Target, an Hpt domain-containing protein from a Gemmatimonadota bacterium: MNETVVIDMKAIERLHEWGGKRLVAQMIDLFLQQAPQRVDGLRQGLANGDVETVERSAHSLKSTAGNLGATELSDLAGKAESAASQRDLATVRSLLAGIEAEYARARDALAVMEGAAP

Starting antibody Fv, its heavy (HC) and light (LC) chains each numbered sequentially: VH: EVQLVESGAEVKKPGASVKVSCKASGYTFTSILIHWVRQAPGQRLEWMGWINPKSGITKYSQKFQDRVTITRDTSASTAYMELSSLRSEDTAIYYCARDYALDEYDLNTRSYGVLAYWGQGTLVTVSS VL: QSALTQPASVSGSPGQSITISCTGTSSDIRNGNYVSWFQQHPGKAPKLMLYDFTKRPSGVSSRFSGSKSGNTASLTISGLQAEDEADYYCSSVGSNLRVVFGGGTKLTVL

Here is the predicted structure of the unmutated complex.
Amino acid sequence: MNETVVIDMKAIERLHEWGGKRLVAQMIDLFLQQAPQRVDGLRQGLANGDVETVERSAHSLKSTAGNLGATELSDLAGKAESAASQRDLATVRSLLAGIEAEYARARDALAVMEGAAP
Amino acid sequence: EVQLVESGAEVKKPGASVKVSCKASGYTFTSILIHWVRQAPGQRLEWMGWINPKSGITKYSQKFQDRVTITRDTSASTAYMELSSLRSEDTAIYYCARDYALDEYDLNTRSYGVLAYWGQGTLVTVSS
Amino acid sequence: QSALTQPASVSGSPGQSITISCTGTSSDIRNGNYVSWFQQHPGKAPKLMLYDFTKRPSGVSSRFSGSKSGNTASLTISGLQAEDEADYYCSSVGSNLRVVFGGGTKLTVL
Repeated sequence: MNETVVIDMKAIERLHEWGGKRLVAQMIDLFLQQAPQRVDGLRQGLANGDVETVERSAHSLKSTAGNLGATELSDLAGKAESAASQRDLATVRSLLAGIEAEYARARDALAVMEGAAP
Repeated sequence: EVQLVESGAEVKKPGASVKVSCKASGYTFTSILIHWVRQAPGQRLEWMGWINPKSGITKYSQKFQDRVTITRDTSASTAYMELSSLRSEDTAIYYCARDYALDEYDLNTRSYGVLAYWGQGTLVTVSS
Repeated sequence: QSALTQPASVSGSPGQSITISCTGTSSDIRNGNYVSWFQQHPGKAPKLMLYDFTKRPSGVSSRFSGSKSGNTASLTISGLQAEDEADYYCSSVGSNLRVVFGGGTKLTVL
């Protein structure tokens, strides 16, 4: 059984303390709208050998996932960012499947959270 | 009052597709998940999937994921369920149902999939 | 995937109490293993009777109560009446964010 927590609710609670339900909703919306583009940026940057795009996409994904408590996704994106900063696209390529899987898990969890709180 | 009104009964041949609609009223359509559940004659309820109408993000039952597509039209406050490659065992009543509105943000311990409001059901018959 | 096991049938006489069980195959109730209960009369859509194991929606009789113990949720109907004769389903949500229903229990009022 692999019951890893997808969203660390402490992160959501911190956002709620800082800016209430509105800030939480805004951060979820931002992630759901922009994270696909960051995952696409990893894919395209790898295909084109574009280290700068890979690094920027990984950095953005790490940050936005981290703010929402998607810690597994944030950790993987951080490893991809670090590898890209050293121009090691082979390591980023090895991380991509995991990043896509954790993105899908985070996306689904945040979509449920958004659709449960009108 | 919350209402979910589904489209009328359908008769289909094996191999065809069916698309059932669910028009929602009495609440903000984009704020709450819509689920699809089916029930073959004399059989148990089977969950097929949910959609978040704001984002369009879906989750499907593993049994149906290769054949079901759930969509929505936010301007019409309507969700849709399309089931392809129909077989005789797909003969069933297809329900849409709305999740219950909850105030809490704890997905790890919080119940969701609390199906408080149901459409009237749409009979889909698949026969040669 | 979580599975919910219910007895196929239960019966009781008017005025008695009966209990319907719903047992999960997973012990991890933290990730959405909260249980809802539905009543379904023939030809009708299911009606939500209980959610979050024990909570009643507005308009549901206090004769319907719920409990949990370990990985088992229970629906108890006290003061059994003829109109309680129906199929009863439990449901929950697994850690994969998919909903599952129990197999259903036919309640017969003798």

Every structure and binding outcome here is a prediction, with no affinity measurement behind it.

## Round 1: HC 112

HC Tyr112→Phe removed the hydroxyl from a CDR-H3 ring resting against target Val112. The substitution was favored by the calculation, and this design became the template. The ring kept its contact, while HC Tyr105 gained one with target Ile12. A less polar ring may have suited the nonpolar valine in this pose.

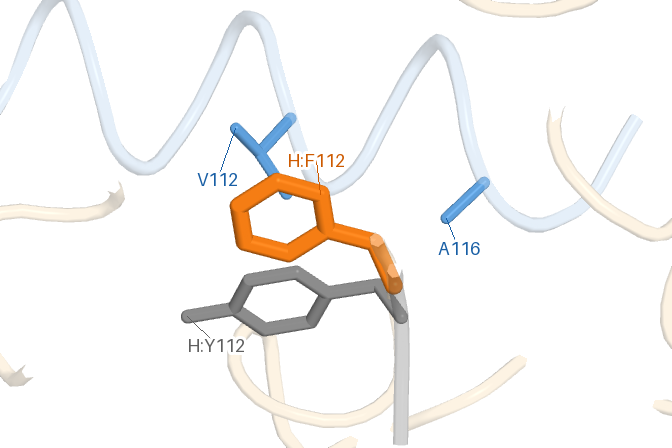
HC Tyr112→Phe near target Val112 and Ala116, with the old side chain gray, the new one orange and target residues blue. These views use one predicted model apiece and draw its polar contacts as dashes; only those that persist from model to model count as bonds in the text.

## Round 2: HC 33

HC Leu33→Thr shortened a CDR-H1 residue that lay against target Val112 and Gly115 and shared a backbone hydrogen bond with the latter. This was predicted to be very harmful. The complex could not be modelled reliably; threonine probably lacked the reach to cover this nonpolar patch.

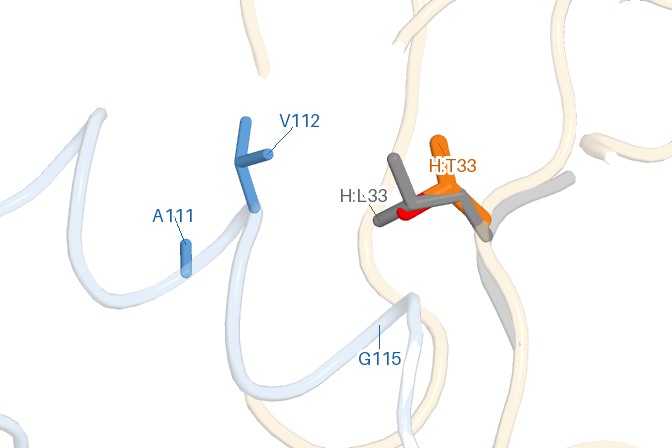
HC Leu33→Thr with target Ala111, Val112 and Gly115.

## Round 3: HC 32

HC Ile32→His replaced the CDR-H1 side chain touching target Pro118. The calculation strongly disfavored it. No dependable binding arrangement emerged, so the cause was uncertain, though a polar ring may have fitted poorly in isoleucine's space.

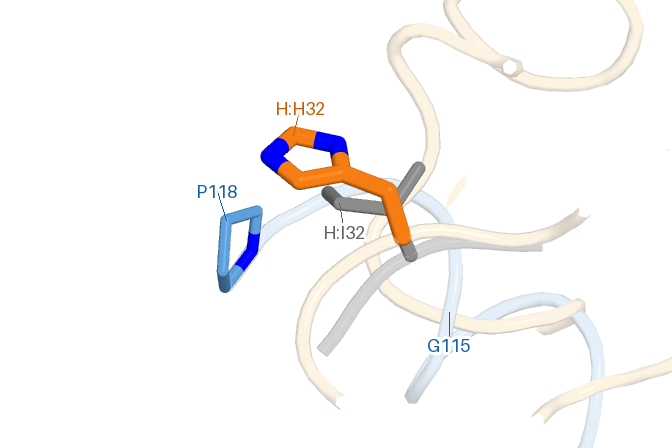
HC Ile32→His, overlaid on the earlier pose, with target Gly115 and Pro118.

## Round 4: HC 110

HC Arg110→Gln removed a CDR-H3 charge that had no persistent partner on the target. It was expected to hurt. Glutamine found no partner either, and HC Tyr105 lost target Ile12, suggesting an indirect effect on the loop's shape.

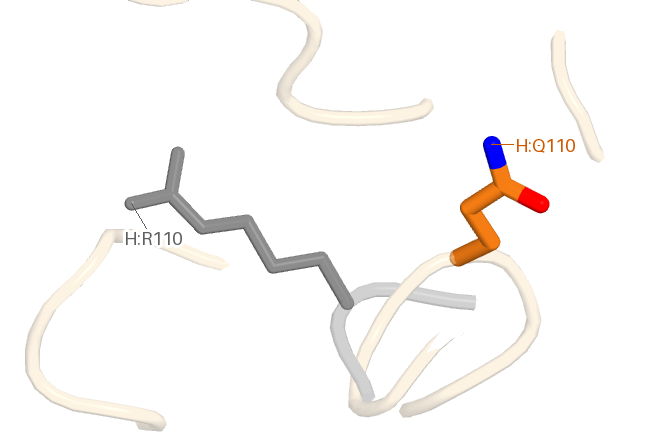
HC Arg110→Gln, with the old binder overlaid on the new pose and no target residue close enough to draw.

## Round 5: HC 101, HC 110 and LC 97

HC Ala101→Gln, HC Arg110→Met and LC Leu97→Phe came together. The alanine had touched target Pro118, the arginine nothing consistently, and the CDR-L3 leucine target Asp108 and Ala109. The set was strongly disfavored by the calculation. Without a trustworthy pose, no single substitution could be blamed.

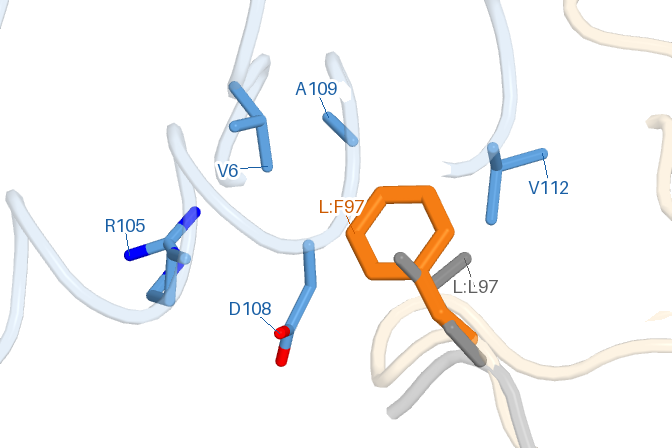
LC Leu97→Phe amid target Val6, Arg105, Asp108, Ala109 and Val112.

## Round 6: HC 55

HC Ser55→Arg lengthened a CDR-H2 residue that only grazed target Leu32. Predicted to be helpful, it joined the template. Arginine lay along Leu32 and formed salt bridges with target Asp29 and Glu114. That fit to an acid-flanked nonpolar spot apparently outweighed the losses: HC Lys54 released Asp29, HC Ile57 left Leu32, and HC Ile32 left target Pro118.

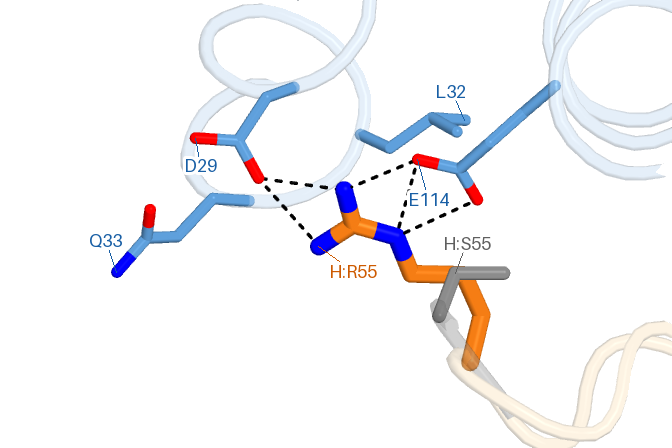
HC Ser55→Arg with target Asp29, Leu32, Gln33 and Glu114.

## Round 7: HC 109

HC Thr109→Tyr put a large ring at a CDR-H3 position that had made no lasting target contact. It was predicted to be harmless but no real gain, and the template stayed. Tyrosine reached target Met113, which apparently was not enough to matter.

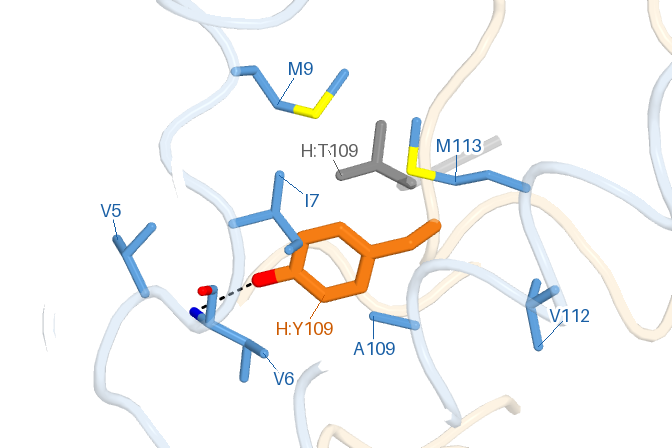
HC Thr109→Tyr near target Val5, Met9, Ala109 and Met113, with the old binder overlaid on the new pose.

## Round 8: HC 50

HC Trp50→Pro replaced the CDR-H2 ring covering target Ala111 and Val112. This was expected to hurt badly. No credible complex was obtained. Proline probably left the helix surface uncovered and may also have distorted the antibody's own strand.

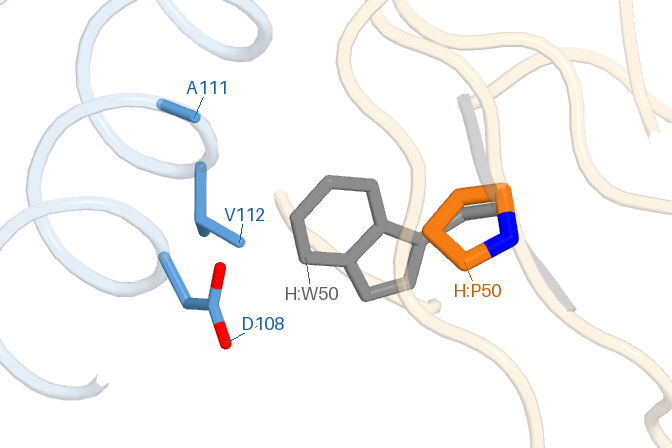
HC Trp50→Pro, overlaid on the earlier pose, with target Asp108, Ala111 and Val112.

## Round 9: HC 32, HC 55 and LC 27

This round combined HC Ile32→Leu, HC Arg55→Tyr and LC Ser27→Arg. The isoleucine had skimmed target Gly115, the arginine had engaged target Asp29, Leu32 and Glu114, and the CDR-L1 serine had stayed clear. The calculation disfavored the combination by a wide margin.

HC Leu32 met target Ala116, while LC Arg27 found no partner. HC Tyr55 hydrogen-bonded to target Asp29 and touched Leu32 and Gln33, but lost Glu114. HC Lys54 regained Asp29, and HC Leu102 gained a backbone bond to Ala116. Losing arginine's salt bridges was a plausible cost, though it was not tested alone.

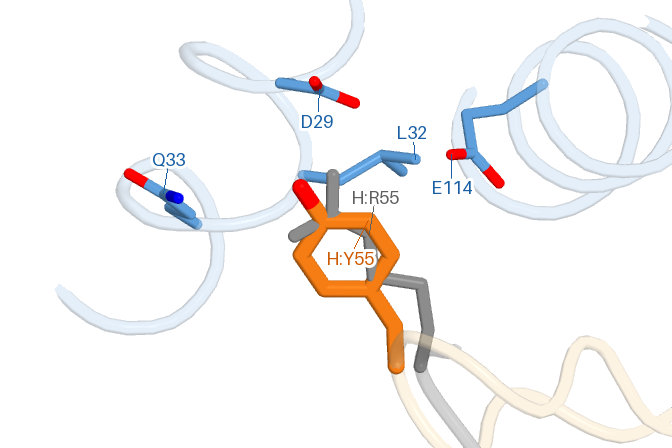
HC Arg55→Tyr with target Asp29, Leu32, Gln33 and Glu114.

## Round 10: HC 32, 105 and 108

HC Ile32→Phe, HC Tyr105→His and HC Asn108→Phe altered residues in light contact with target Gly115, Ile12 and Met9, respectively. Together they were predicted to be very harmful. The antibody could not be placed with confidence, leaving each substitution's part unknown.

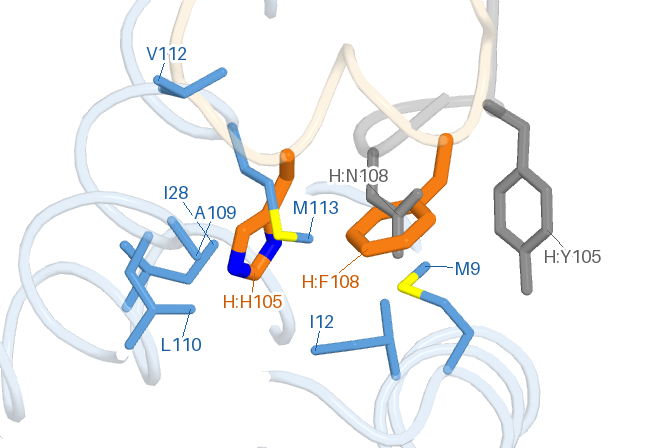
HC Tyr105→His and HC Asn108→Phe, overlaid on the earlier pose, near target Met9, Ile12, Ile28 and Met113.

## Round 11: LC 27

LC Ser27→Glu added a negative charge where serine had no regular contact with the target. The calculation was essentially indifferent, and the template was kept. Glutamate also stayed unengaged, as would fit a position outside the interface.

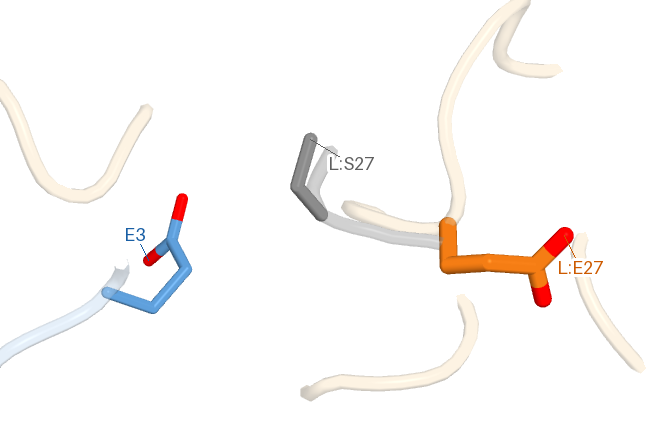
LC Ser27→Glu with target Glu3.

## Round 12: HC 109, 112 and 113

HC Thr109→Tyr, HC Phe112→Tyr and HC Gly113→Leu were made together in CDR-H3. Of the old residues, only the phenylalanine had a firm contact, with target Val112. The trio was strongly favored by the calculation and was carried into the template.

The pose shifted. HC Tyr109 nestled among target Val5, Met9, Ala109 and Met113, hydrogen-bonding through its backbone to Asn2 and also bonding to the backbone of Ala109. HC Tyr112 spanned target Val112, Met113 and Ala116, and HC Leu113 added cover over Val112. HC Leu102 settled against target Ala116 with a backbone hydrogen bond, and HC Glu104 bonded to target His16.

Neither tyrosine had been an advantage alone, so the gain probably depended on the combination, perhaps with leucine reshaping the loop. No variant tested that leucine substitution by itself.

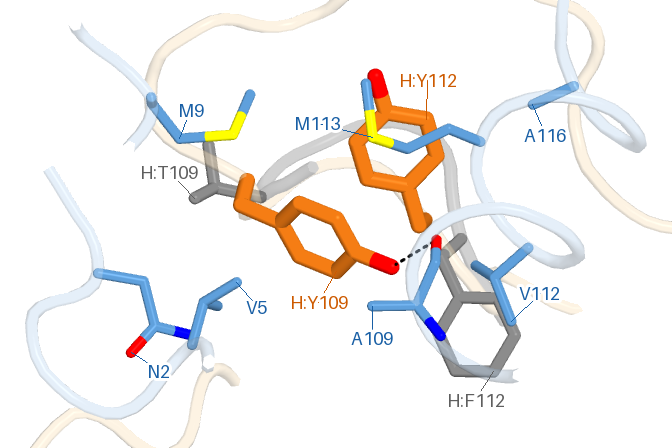
HC Thr109→Tyr and HC Phe112→Tyr with target Asn2, Val5, Met9, Ala109, Val112, Met113 and Ala116.

## Round 13: HC 105

HC Tyr105→Lys replaced a CDR-H3 ring now lodged among target Lys21, Val24, Ala25, Ile28 and Met113. A large penalty was predicted. Lysine held none of these contacts, HC Leu107 lost target Ile12, and HC Tyr109 lost target Val5 and its bond to Ala109. A positive charge probably suited neither the mostly nonpolar pocket nor the neighboring target lysine.

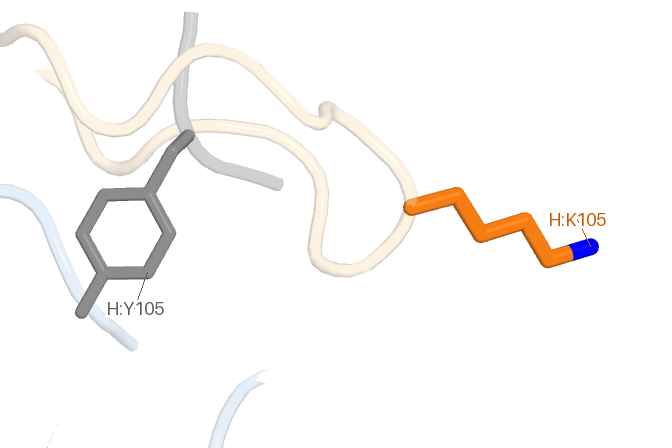
HC Tyr105→Lys, with the old binder overlaid on the new pose and no target residue close enough to draw.

## Round 14: HC 33

HC Leu33→Ser shrank the residue that sat against target Val112 and backbone-bonded to Gly115. It was expected to hurt severely. Serine merely brushed target Ala111, Val112 and Gly115. Despite gains in CDR-H2, HC Leu102 lost target Ala116 and HC Glu104 lost target His16. As with threonine, a short polar side chain seemed unable to replace leucine's nonpolar bulk.

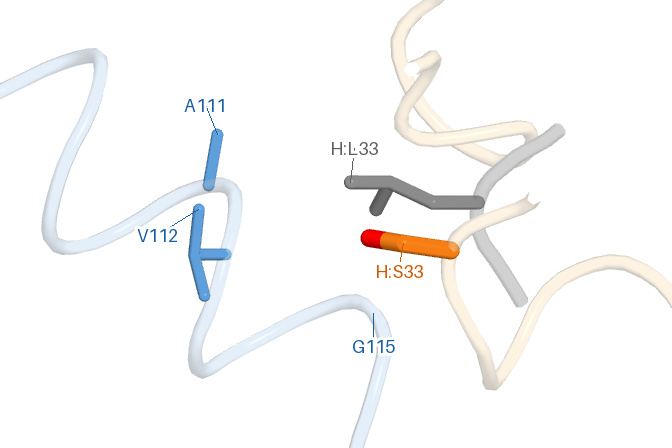
HC Leu33→Ser with target Ala111, Val112 and Gly115.

## Round 15: HC 55, 102 and 104

HC Arg55→Lys, HC Leu102→Gln and HC Glu104→Leu changed, respectively, the partners of target Asp29, Leu32 and Glu114, of target Ala116, and of target His16. The calculation heavily disfavored the set.

HC Lys55 kept target Asp29 and Leu32 but missed Glu114. HC Gln102 lost the backbone bond to target Ala116, and HC Leu104 traded the bond to His16 for contact with target Ala117. HC Tyr109 also loosened. The lost polar links probably mattered, but their shares could not be separated.

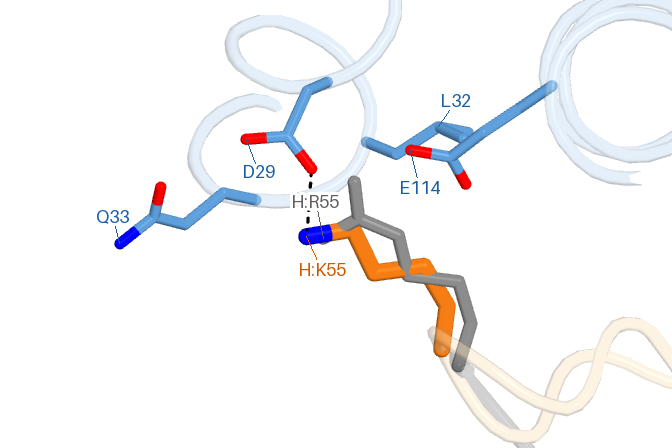
HC Arg55→Lys with target Asp29, Leu32, Gln33 and Glu114.

## Round 16: HC 113

HC Leu113→Met exchanged a branched side chain touching target Val112 for a more flexible one. This was predicted to be harmful. Methionine still reached Val112, but HC Tyr109 lost target Val5 and Ala109, suggesting that leucine's shape helped hold the loop in position.

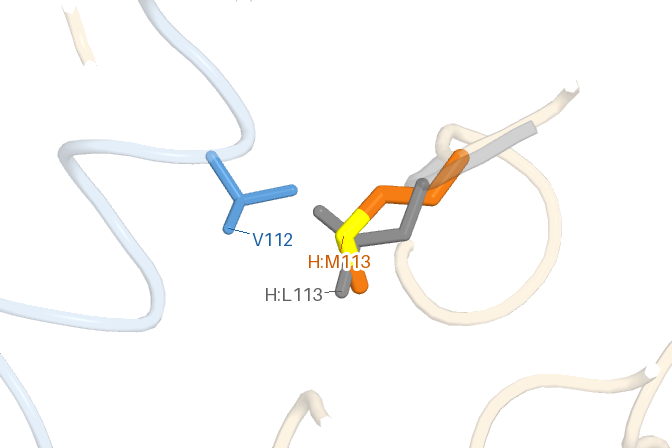
HC Leu113→Met with target Val112.

## Round 17: HC 102

HC Leu102→Phe enlarged the residue that rested on target Ala116 and shared a backbone hydrogen bond with it. The substitution was expected to hurt. The bond survived, but the packing did not. HC Leu107 lost target Ile12, and HC Tyr109 lost target Val5 and Met9. The ring may have displaced the loop, at a cost that new contacts with target Val6 and Pro118 did not repay.

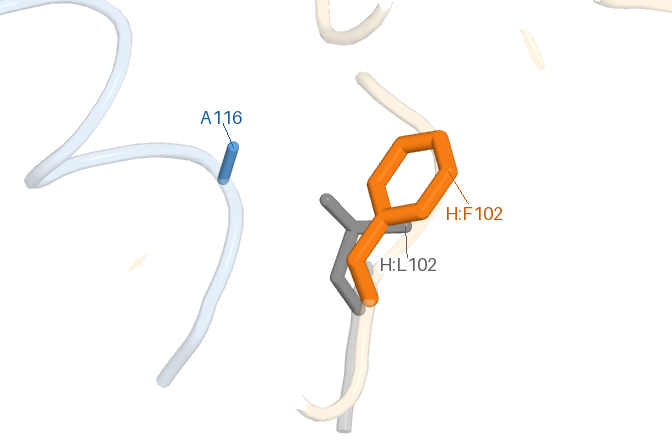
HC Leu102→Phe with target Ala116.

## What the predictions favor

The best design came from round 12 and was strongly favored over the start, with a confidently modelled interface. It retained HC Ser55→Arg, HC Thr109→Tyr and HC Gly113→Leu, with HC 112 back to tyrosine.

Final sequence: VH: EVQLVESGAEVKKPGASVKVSCKASGYTFTSILIHWVRQAPGQRLEWMGWINPKRGITKYSQKFQDRVTITRDTSASTAYMELSSLRSEDTAIYYCARDYALDEYDLNYRSYLVLAYWGQGTLVTVSS VL: QSALTQPASVSGSPGQSITISCTGTSSDIRNGNYVSWFQQHPGKAPKLMLYDFTKRPSGVSSRFSGSKSGNTASLTISGLQAEDEADYYCSSVGSNLRVVFGGGTKLTVL

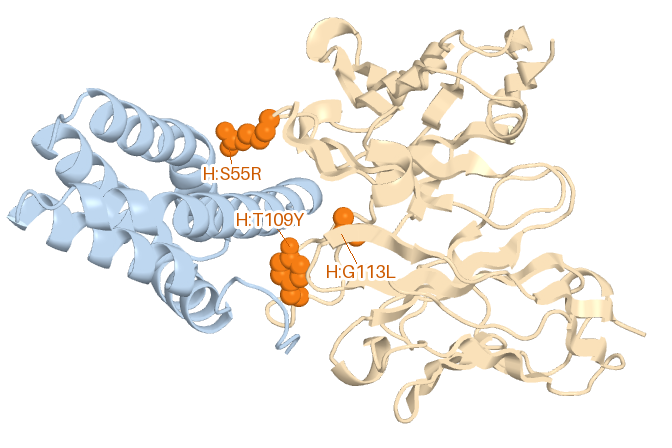
The final complex, with the target pale blue, the binder pale orange and side chains that differ from the start as orange spheres.

The predictions favor generous nonpolar cover around target Val112, supplied by HC Leu33, Trp50, Tyr112 and Leu113, with LC Leu97 nearby on target Asp108 and Ala109. They also favor aromatic rings at HC 105, beside target Val24 and Ile28, and at HC 109, among target Val5, Met9 and Met113. The latter paid off only alongside other CDR-H3 changes.

Polar contacts complete the modelled interface. HC Arg55 spans target Asp29 and Glu114, HC Lys59 pairs with target Asp108, and HC Asn52 and Glu104 hydrogen-bond to target Glu114 and His16, respectively. HC Leu33 and Leu102 hold the backbone of target Gly115 and Ala116.

The calculations argue against short polar residues at HC 33, histidine at HC 32, proline at HC 50 and lysine at HC 105. Even swapping leucine for another nonpolar residue at HC 102 or 113 was disfavored, as was glutamine in place of the noncontacting HC Arg110, so residues that may shape CDR-H3 deserve care too.